# Designing a minibinder against a DUF2203 domain

The site on this DUF2203 domain-containing protein, from an Acidobacteriota bacterium, is chemically mixed. Greasy side chains lie among acids and bases, spread across helices, strands and loops. A 93-residue helical minibinder has to cover the nonpolar surface without stranding any charges, its own or the target's.

Target sequence: MAICEESQLDPESTKVRTFTLTEAQGLLGKVRALTEEAVKRTDKLSVDMQGLSQTDPAHVSAAKEFDEVIMAWTDKLRAMGLEVKGLWLVDFDNGEGYYCWKYPESTILHYHSYDEGFAGRIKIT

Starting binder: MEFSEESLKKYLKELKKAFERAKKLKKEGKLDEETKEYLKDQIKTADLFIEVVFAKGYEENPEEFENGKEYKEYEEKEKEAKEVIEEAEKLLQ

Modelled complex:
Amino acid sequence: MAICEESQLDPESTKVRTFTLTEAQGLLGKVRALTEEAVKRTDKLSVDMQGLSQTDPAHVSAAKEFDEVIMAWTDKLRAMGLEVKGLWLVDFDNGEGYYCWKYPESTILHYHSYDEGFAGRIKIT
Amino acid sequence: MEFSEESLKKYLKELKKAFERAKKLKKEGKLDEETKEYLKDQIKTADLFIEVVFAKGYEENPEEFENGKEYKEYEEKEKEAKEVIEEAEKLLQ
């Protein structure tokens, strides 16, 4: 079923990939580095926005850059076949659900079903 | 991930799920630190989404956004999100 859709251009995505735990762990170094870069930049932007009116040009500019950083981070992860479910949450589709990683966790220790989110994740034993 | 009205709706739904799970676990005497920290992170992220969605709408059309239909729709989403945040903060106390 999905094979036919994956063989054609799809506005949403043509990058359907699943991961074993070993493959996900092997990618984690790169995922963590990309995420840390985004976290550091957005932390600074959040500080820049503090104490400013929402209509202040400096606030609007910082919030716009914040959005751009998040979009770039998301695009990079999606290009690797990963799903972004929130800040700073990265899901690795394993064909039955998701291996679930949240920055700054050192390794992938959790899993959740397709129908559950981060809140419902359980430890991998 | 895109900061937009559609994304805000999806993210608010995730925050509500996190809140309802934390509330259930607290009622059962099983609320742990990981669940509390996740809910705290969702609250922080919701605040940031509100800020970014406002900034994008305002930059696009300042007068229309503040005084038009788009501002009222933003105001409704902001109110909904802040109500969930307030209840989640009470639960975490």

All structures and binding outcomes here are computer predictions, not measurements.

The binder lays its second helix across the site, while its N-terminus reaches the target's Ile70, Thr74 and Leu87. Each mutant is built on the best design so far, the incumbent, and compared with it.

## The two ends of helix 2

The first mutant combines glutamate 14 to glutamine, alanine 18 to methionine and phenylalanine 54 to serine. The binder's Glu14 grazes the target's Phe118, Ala18 has no lasting contact, and Phe54 rests on the target's Gln54 and Thr55. With these mutations, the incumbent is predicted to remain the better binder. Gln14 loses touch, Met18 brushes the target's Ala119, and Ser54 hydrogen-bonds to the target's Gln54. That bond may be poor payment for a lost ring, though the three effects cannot be separated.

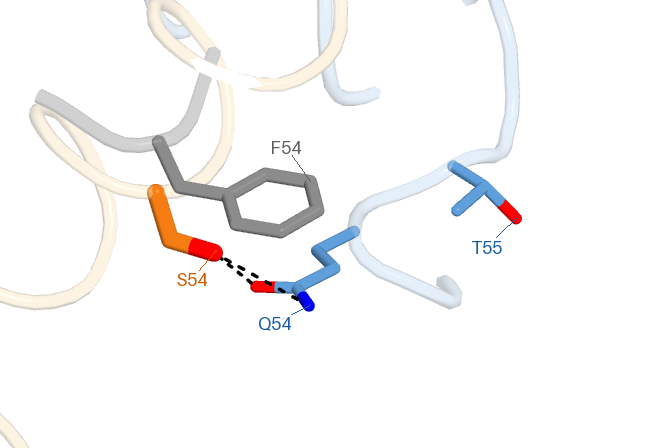
Phenylalanine 54 to serine beside the target's Gln54 and Thr55, with the old side chain gray, the new one orange and target residues blue. Dashes in these pictures mark polar contacts in a single prediction; the text follows the consensus of the predictions, so the two can differ.

Next is phenylalanine 54 to tryptophan, replacing the same ring on the target's Gln54 and Thr55. The mutation is predicted to be about neutral for binding, so the incumbent stays. Trp54 still lies against Gln54 but leaves Thr55, and the binder's Val52 parts from the target's Asp67. Another aromatic face seems to serve here, with nothing gained from its extra size.

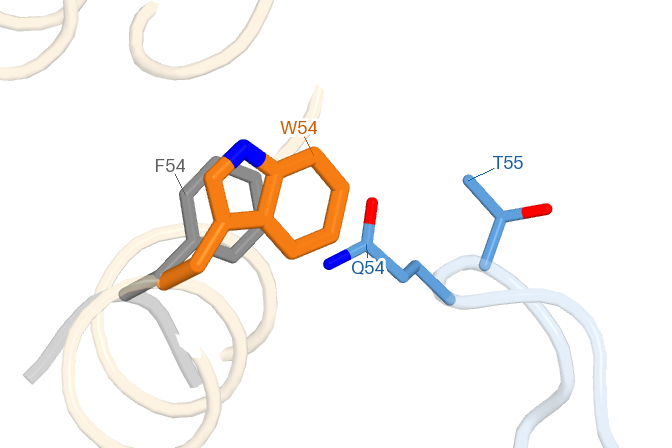
Phenylalanine 54 to tryptophan, with the target's Gln54 and Thr55.

Tyrosine 38 to lysine comes with glutamate 59 to phenylalanine. The binder's Tyr38 covers the target's Leu89, Phe118 and Ala119, while Glu59 leans on the target's Val60 and forms a salt bridge with Lys64. The mutant is expected to bind far less strongly than the incumbent. It cannot be placed reliably on the target, so its contacts are unknown. Putting a charge on a greasy patch could be responsible, as could removing the acid from an ion pair.

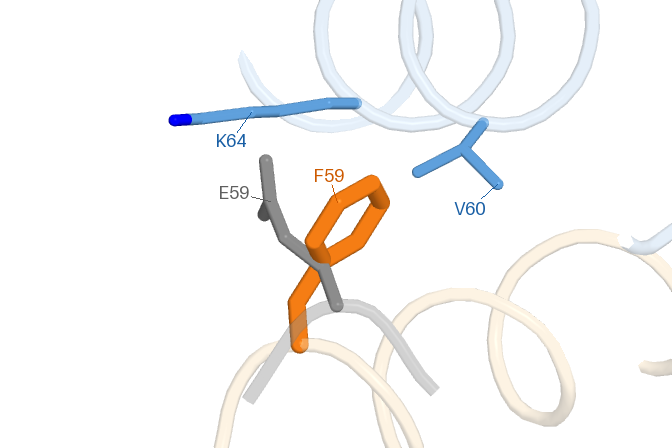
Glutamate 59 to phenylalanine, with the mutant overlaid on the earlier design's pose beside the target's Val60 and Lys64.

## Helix 2 against the target's helical face

Leucine 48 to isoleucine alters a binder residue that sits against the target's Phe66. The calculation predicts stronger binding, and this mutant becomes the incumbent. Ile48 has the same partner, so the contacts alone do not explain the gain. Its branching closer to the backbone may fit the ring more snugly.

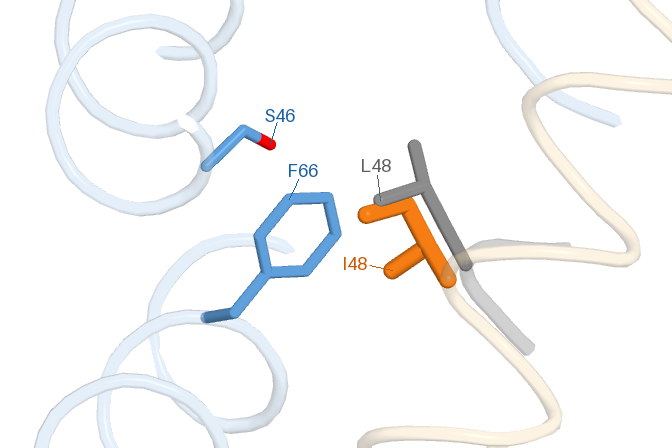
Leucine 48 to isoleucine, with the target's Ser46 and Phe66.

Phenylalanine 54 to arginine returns to the ring on the target's Gln54 and Thr55. This mutant is predicted to lose a great deal of affinity. Arg54 only skims Gln54, and the binder moves, pulling its Met1 away from the target's Thr74, Gly86 and Leu87. Taken with serine and tryptophan, this suggests that the loop prefers a broad aromatic surface to a polar side chain.

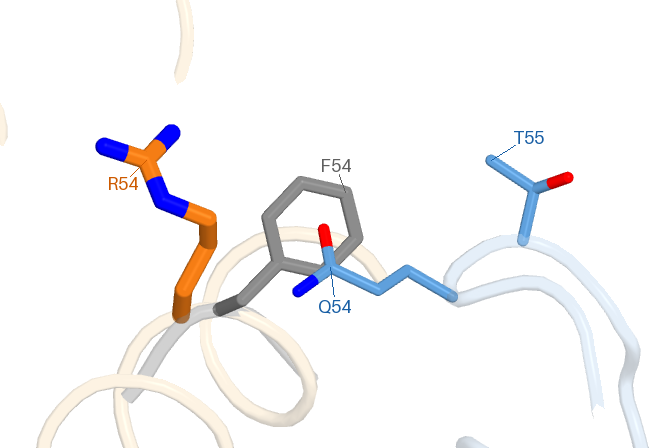
Phenylalanine 54 to arginine, with the target's Gln54 and Thr55.

Lysine 56 to proline replaces a binder residue that lies along the target's Asp67 and forms a salt bridge with it. If it is made, the incumbent is expected to be much the better binder. Pro56 holds no contact, the binder settles differently, and its Met1 loses the target's Ile70, Thr74 and Gly86. Proline cannot pair with the acid and lacks the amide hydrogen a helix needs, so both charge and backbone probably suffer.

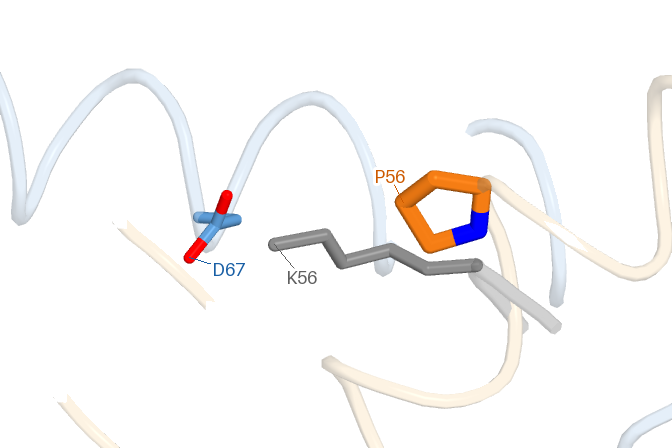
Lysine 56 to proline, with the target's Asp67.

## The N-terminus and the patch around the target's Phe66

The next mutant carries phenylalanine 3 to tyrosine, glutamate 51 to glutamine and tyrosine 58 to alanine. The binder's Phe3 touches the target's Phe66, Asp67 and Ile70; Glu51 hydrogen-bonds to the target's Gln54 and His59; and Tyr58 covers the target's Thr55 and Val60. Together the mutations are predicted to be detrimental to binding. In a displaced complex, Tyr3 meets the target's Met71, Gln51 keeps the bond to His59 and reaches the target's Met49, and Ala58 falls out of contact. The binder's Met1 again loses its hold. Uncovering Val60 is one plausible cost among several.

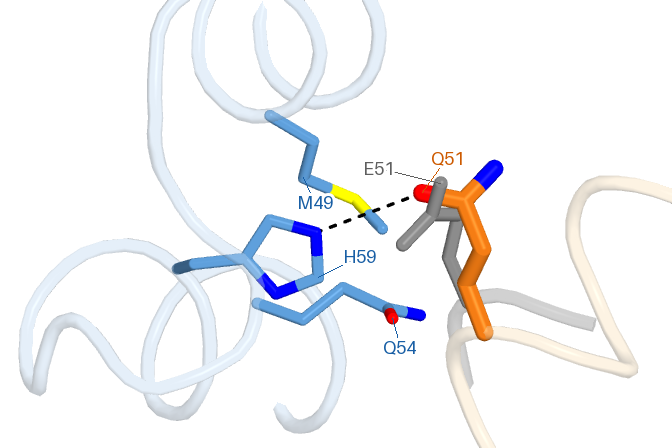
Glutamate 51 to glutamine, with the target's Met49, Gln54 and His59.

Another combination is phenylalanine 3 to isoleucine, glutamate 51 to phenylalanine and glutamate 59 to aspartate. The first two replace the same ring and hydrogen-bonding acid, and the third replaces the partner of the target's Val60 and Lys64. This mutant is predicted to bind more strongly than the incumbent, and all three mutations carry forward. Ile3 lightly touches the target's Asp67 and Ile70, and Asp59 keeps both its partners. Phe51 nestles against the target's Met49, Ala63 and Phe66, while the binder's Val52 gives up Phe66. Burying a ring among nonpolar neighbors is an attractive explanation, but no mutant tests it alone.

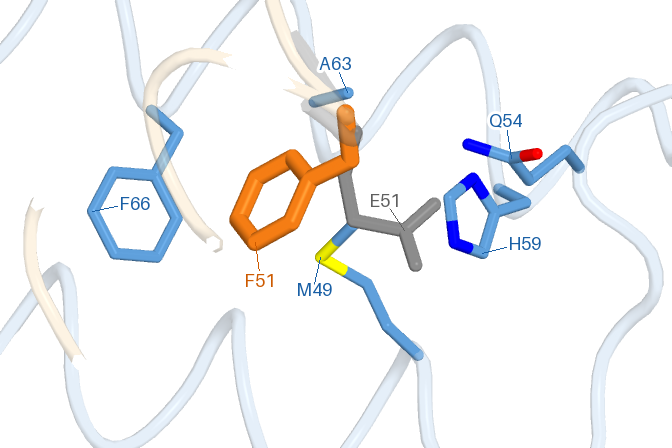
Glutamate 51 to phenylalanine, with the target's Met49, Gln54, His59, Ala63 and Phe66.

## Helices 1 and 4

Leucine 8 to methionine is paired with tyrosine 74 to phenylalanine. The binder's Leu8, in helix 1, has no regular contact with the target, and Tyr74, in helix 4, just reaches the target's Gln54. The pair is computed to strengthen binding and joins the incumbent. Neither new side chain engages the target, so the contacts offer no explanation. A subtle change in the binder's own packing is possible.

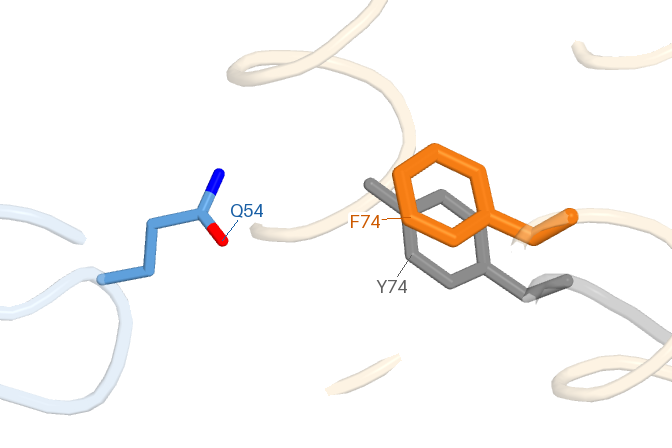
Tyrosine 74 to phenylalanine, with the target's Gln54.

Lysine 77 to glutamate reverses a charge on the binder's helix 4 that has no partner on the target. The mutant is expected to keep roughly the incumbent's affinity and is not adopted. Glu77 also stays clear of the target, presumably too far away for its charge to matter.

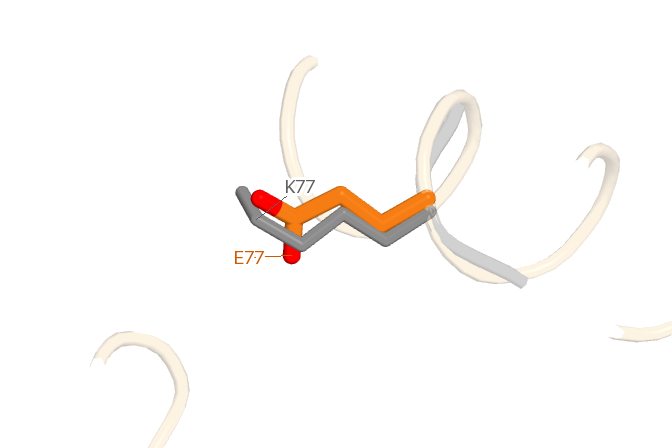
Lysine 77 to glutamate, with no target residue near enough to draw.

## From the target's strands to its helical face

Glutamate 34 to aspartate, aspartate 41 to phenylalanine and phenylalanine 51 to valine come together. The binder's Glu34 pairs with the target's Arg121, close to the like-charged Glu105, and Asp41 pairs with the target's Lys102. Phe51 now contacts the target's Met49, His59, Ala63 and Phe66. Against this mutant, the incumbent is predicted to be the better binder by a wide margin. Asp34 keeps Arg121, Phe41 lies on the target's Leu87, Trp88 and Leu89, and the binder's Glu37 takes over Lys102. Val51 makes only glancing contacts and misses Phe66. The new packing at position 41 may not repay the lost ring and the rearranged charges.

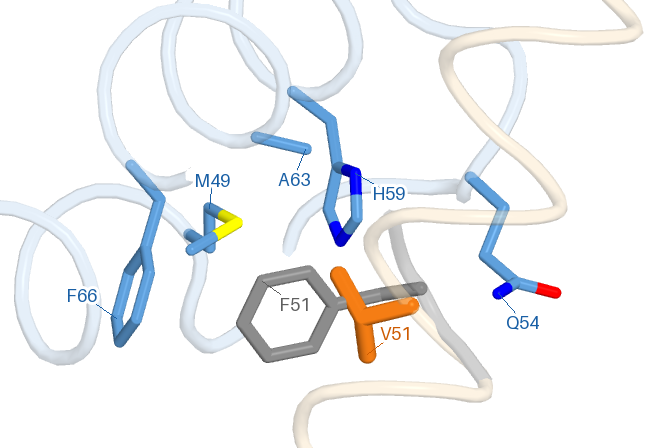
Phenylalanine 51 to valine, with the target's Met49, Gln54, His59, Ala63 and Phe66.

Arginine 21 to methionine and threonine 45 to methionine replace binder residues that brush the target's Ala119 and Leu87, respectively. Applied to this binder, they are predicted to be strongly detrimental. Met21 lies against the target's Phe118 and Ala119, and Met45 against Leu87, but the binder shifts. Its Met1 leaves the target's Ile70 and Leu87, and its Glu2 loses a salt bridge to the target's Arg78. The local gains seem to come at the expense of the N-terminus.

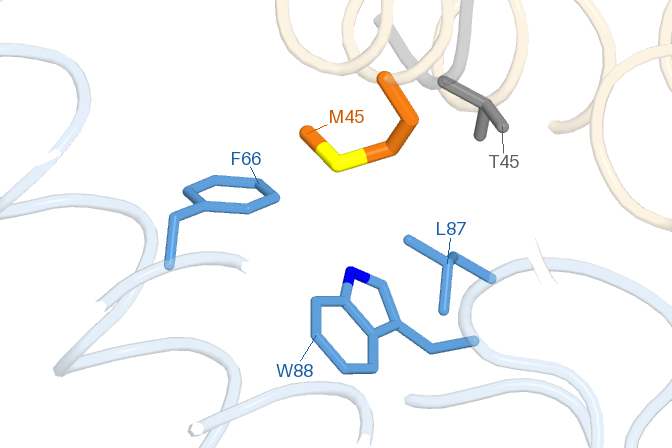
Threonine 45 to methionine, with the target's Phe66, Leu87 and Trp88.

Isoleucine 3 to phenylalanine accompanies lysine 10 to phenylalanine and tyrosine 58 to leucine. The binder's Ile3 sits on the target's Ile70, Lys10 has no settled partner, and Tyr58 spans the target's Thr55 and Val60. Modelled binding is far weaker than the incumbent's. Phe3 retains Ile70, Phe10 finds nothing to hold, and Leu58 keeps only Thr55. As with alanine, position 58 loses Val60, although so modest a change in contacts hardly accounts for the size of the drop.

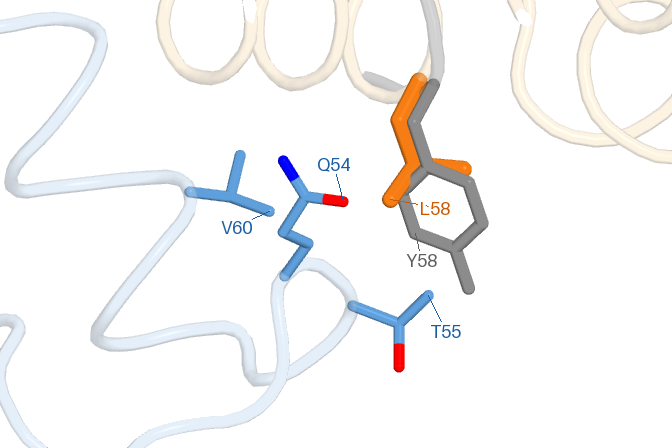
Tyrosine 58 to leucine, with the target's Gln54, Thr55 and Val60.

## The salt bridges and their neighbors

Phenylalanine 51 to tyrosine is combined with lysine 56 to histidine. The binder's Phe51 occupies the patch formed by the target's Met49, His59, Ala63 and Phe66, and Lys56 pairs with the target's Asp67. The calculation predicts sharply weakened binding. Tyr51 contacts the target's Gln54 and His59, abandoning the nonpolar residues, while His56 touches the target's Lys64 and offers Asp67 only a hydrogen bond. The binder slides and its Met1 loses its usual grip. The hydroxyl may resist burial, and a mostly neutral histidine is probably a weak substitute for lysine.

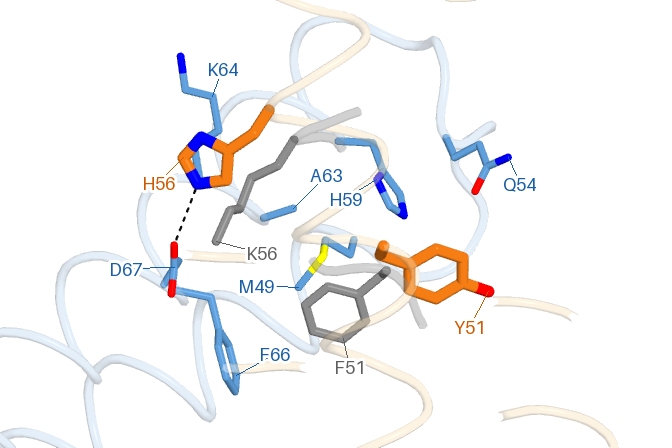
Phenylalanine 51 to tyrosine and lysine 56 to histidine, with the target's Met49, Gln54, His59, Ala63, Lys64, Phe66 and Asp67.

Aspartate 41 to glutamine and alanine 55 to lysine change the binder's partners for the target's Lys102 and Val60, respectively. The mutant is expected to lose affinity heavily, and no trustworthy arrangement of the complex emerges. Glutamine cannot form the salt bridge, and a long cation may crowd Val60 near the target's Lys64. Either could be the cause.

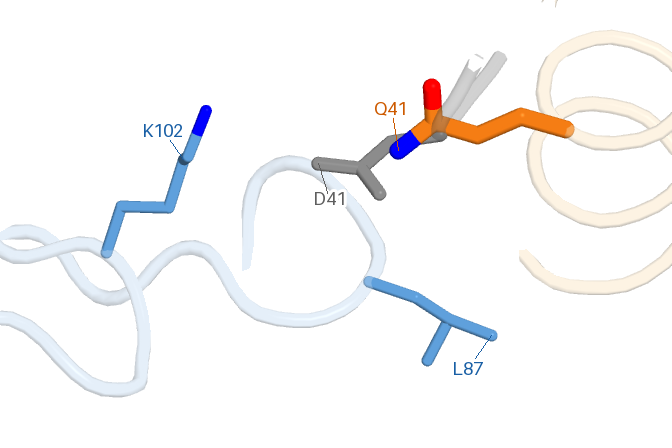
Aspartate 41 to glutamine, with the target's Leu87 and Lys102.

Glutamate 34 to aspartate appears again, now with aspartate 59 to glutamine. The binder's Glu34 pairs with the target's Arg121 near Glu105, and Asp59 touches the target's Val60 and pairs with Lys64. With both mutations, the incumbent is predicted to remain by far the better binder. Asp34 has the same neighbors, but Gln59 keeps only Val60, and the binder's Glu2 loses the target's Arg78. The broken ion pairs are the likelier cause, though shortening residue 34 is never tested alone.

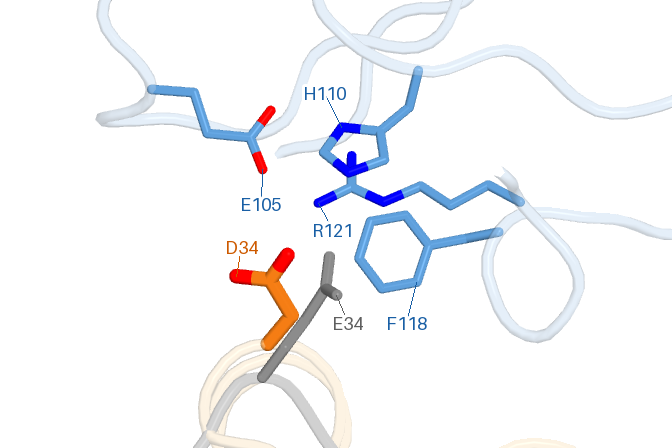
Glutamate 34 to aspartate, with the target's Glu105, His110, Phe118 and Arg121.

## What the target asks of a binder

The best design is the incumbent carrying Ile3, Met8, Ile48, Phe51, Asp59 and Phe74. It is predicted to bind far better than the starting binder, and its interface is modelled with confidence.

Final binder: MEISEESMKKYLKELKKAFERAKKLKKEGKLDEETKEYLKDQIKTADIFIFVVFAKGYDENPEEFENGKEYKEFEEKEKEAKEVIEEAEKLLQ

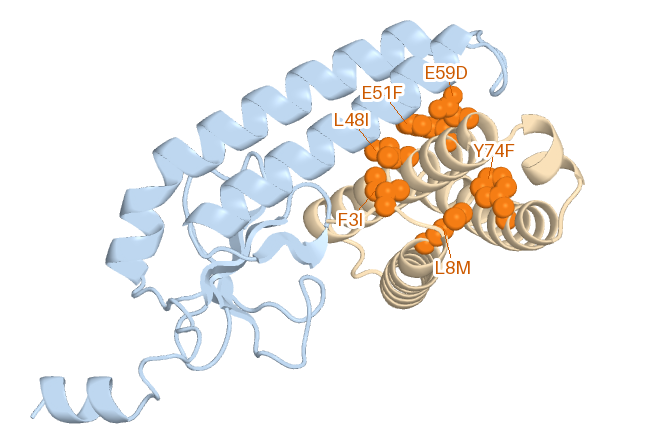
The whole final complex, with the target pale blue, the binder pale orange and side chains that differ from the start as orange spheres.

The predictions favor a nonpolar center on the binder's helix 2, with isoleucine at 48 against the target's Phe66 and phenylalanine at 51 among the target's Met49, His59, Ala63 and Phe66. Only the isoleucine's benefit is isolated. Around that center, the favored design keeps aromatic rings at 38 for the target's Phe118, at 54 for the target's Gln54 and Thr55, and at 58 for Thr55 and the target's Val60. A small alanine at 55 also meets Val60.

The predictions also favor complementary charges: binder acids at 2, 34, 41 and 59 for the target's Arg78, Arg121, Lys102 and Lys64, and lysine at 56 for the target's Asp67. This evidence comes mostly from combined mutations and from the modelled contacts. The binder's Met1 is best left seated on the target's Ile70, Gly86 and Leu87, with its backbone hydrogen bond to Thr74, since it comes loose whenever a weaker mutant shifts position.

The clearest things to avoid are arginine at binder position 54 and proline at 56. More tentatively, the predictions argue against neutralizing the paired charges, making residue 51 smaller or more polar, removing the rings at 38 and 58, or adding greasy contacts that displace the N-terminus.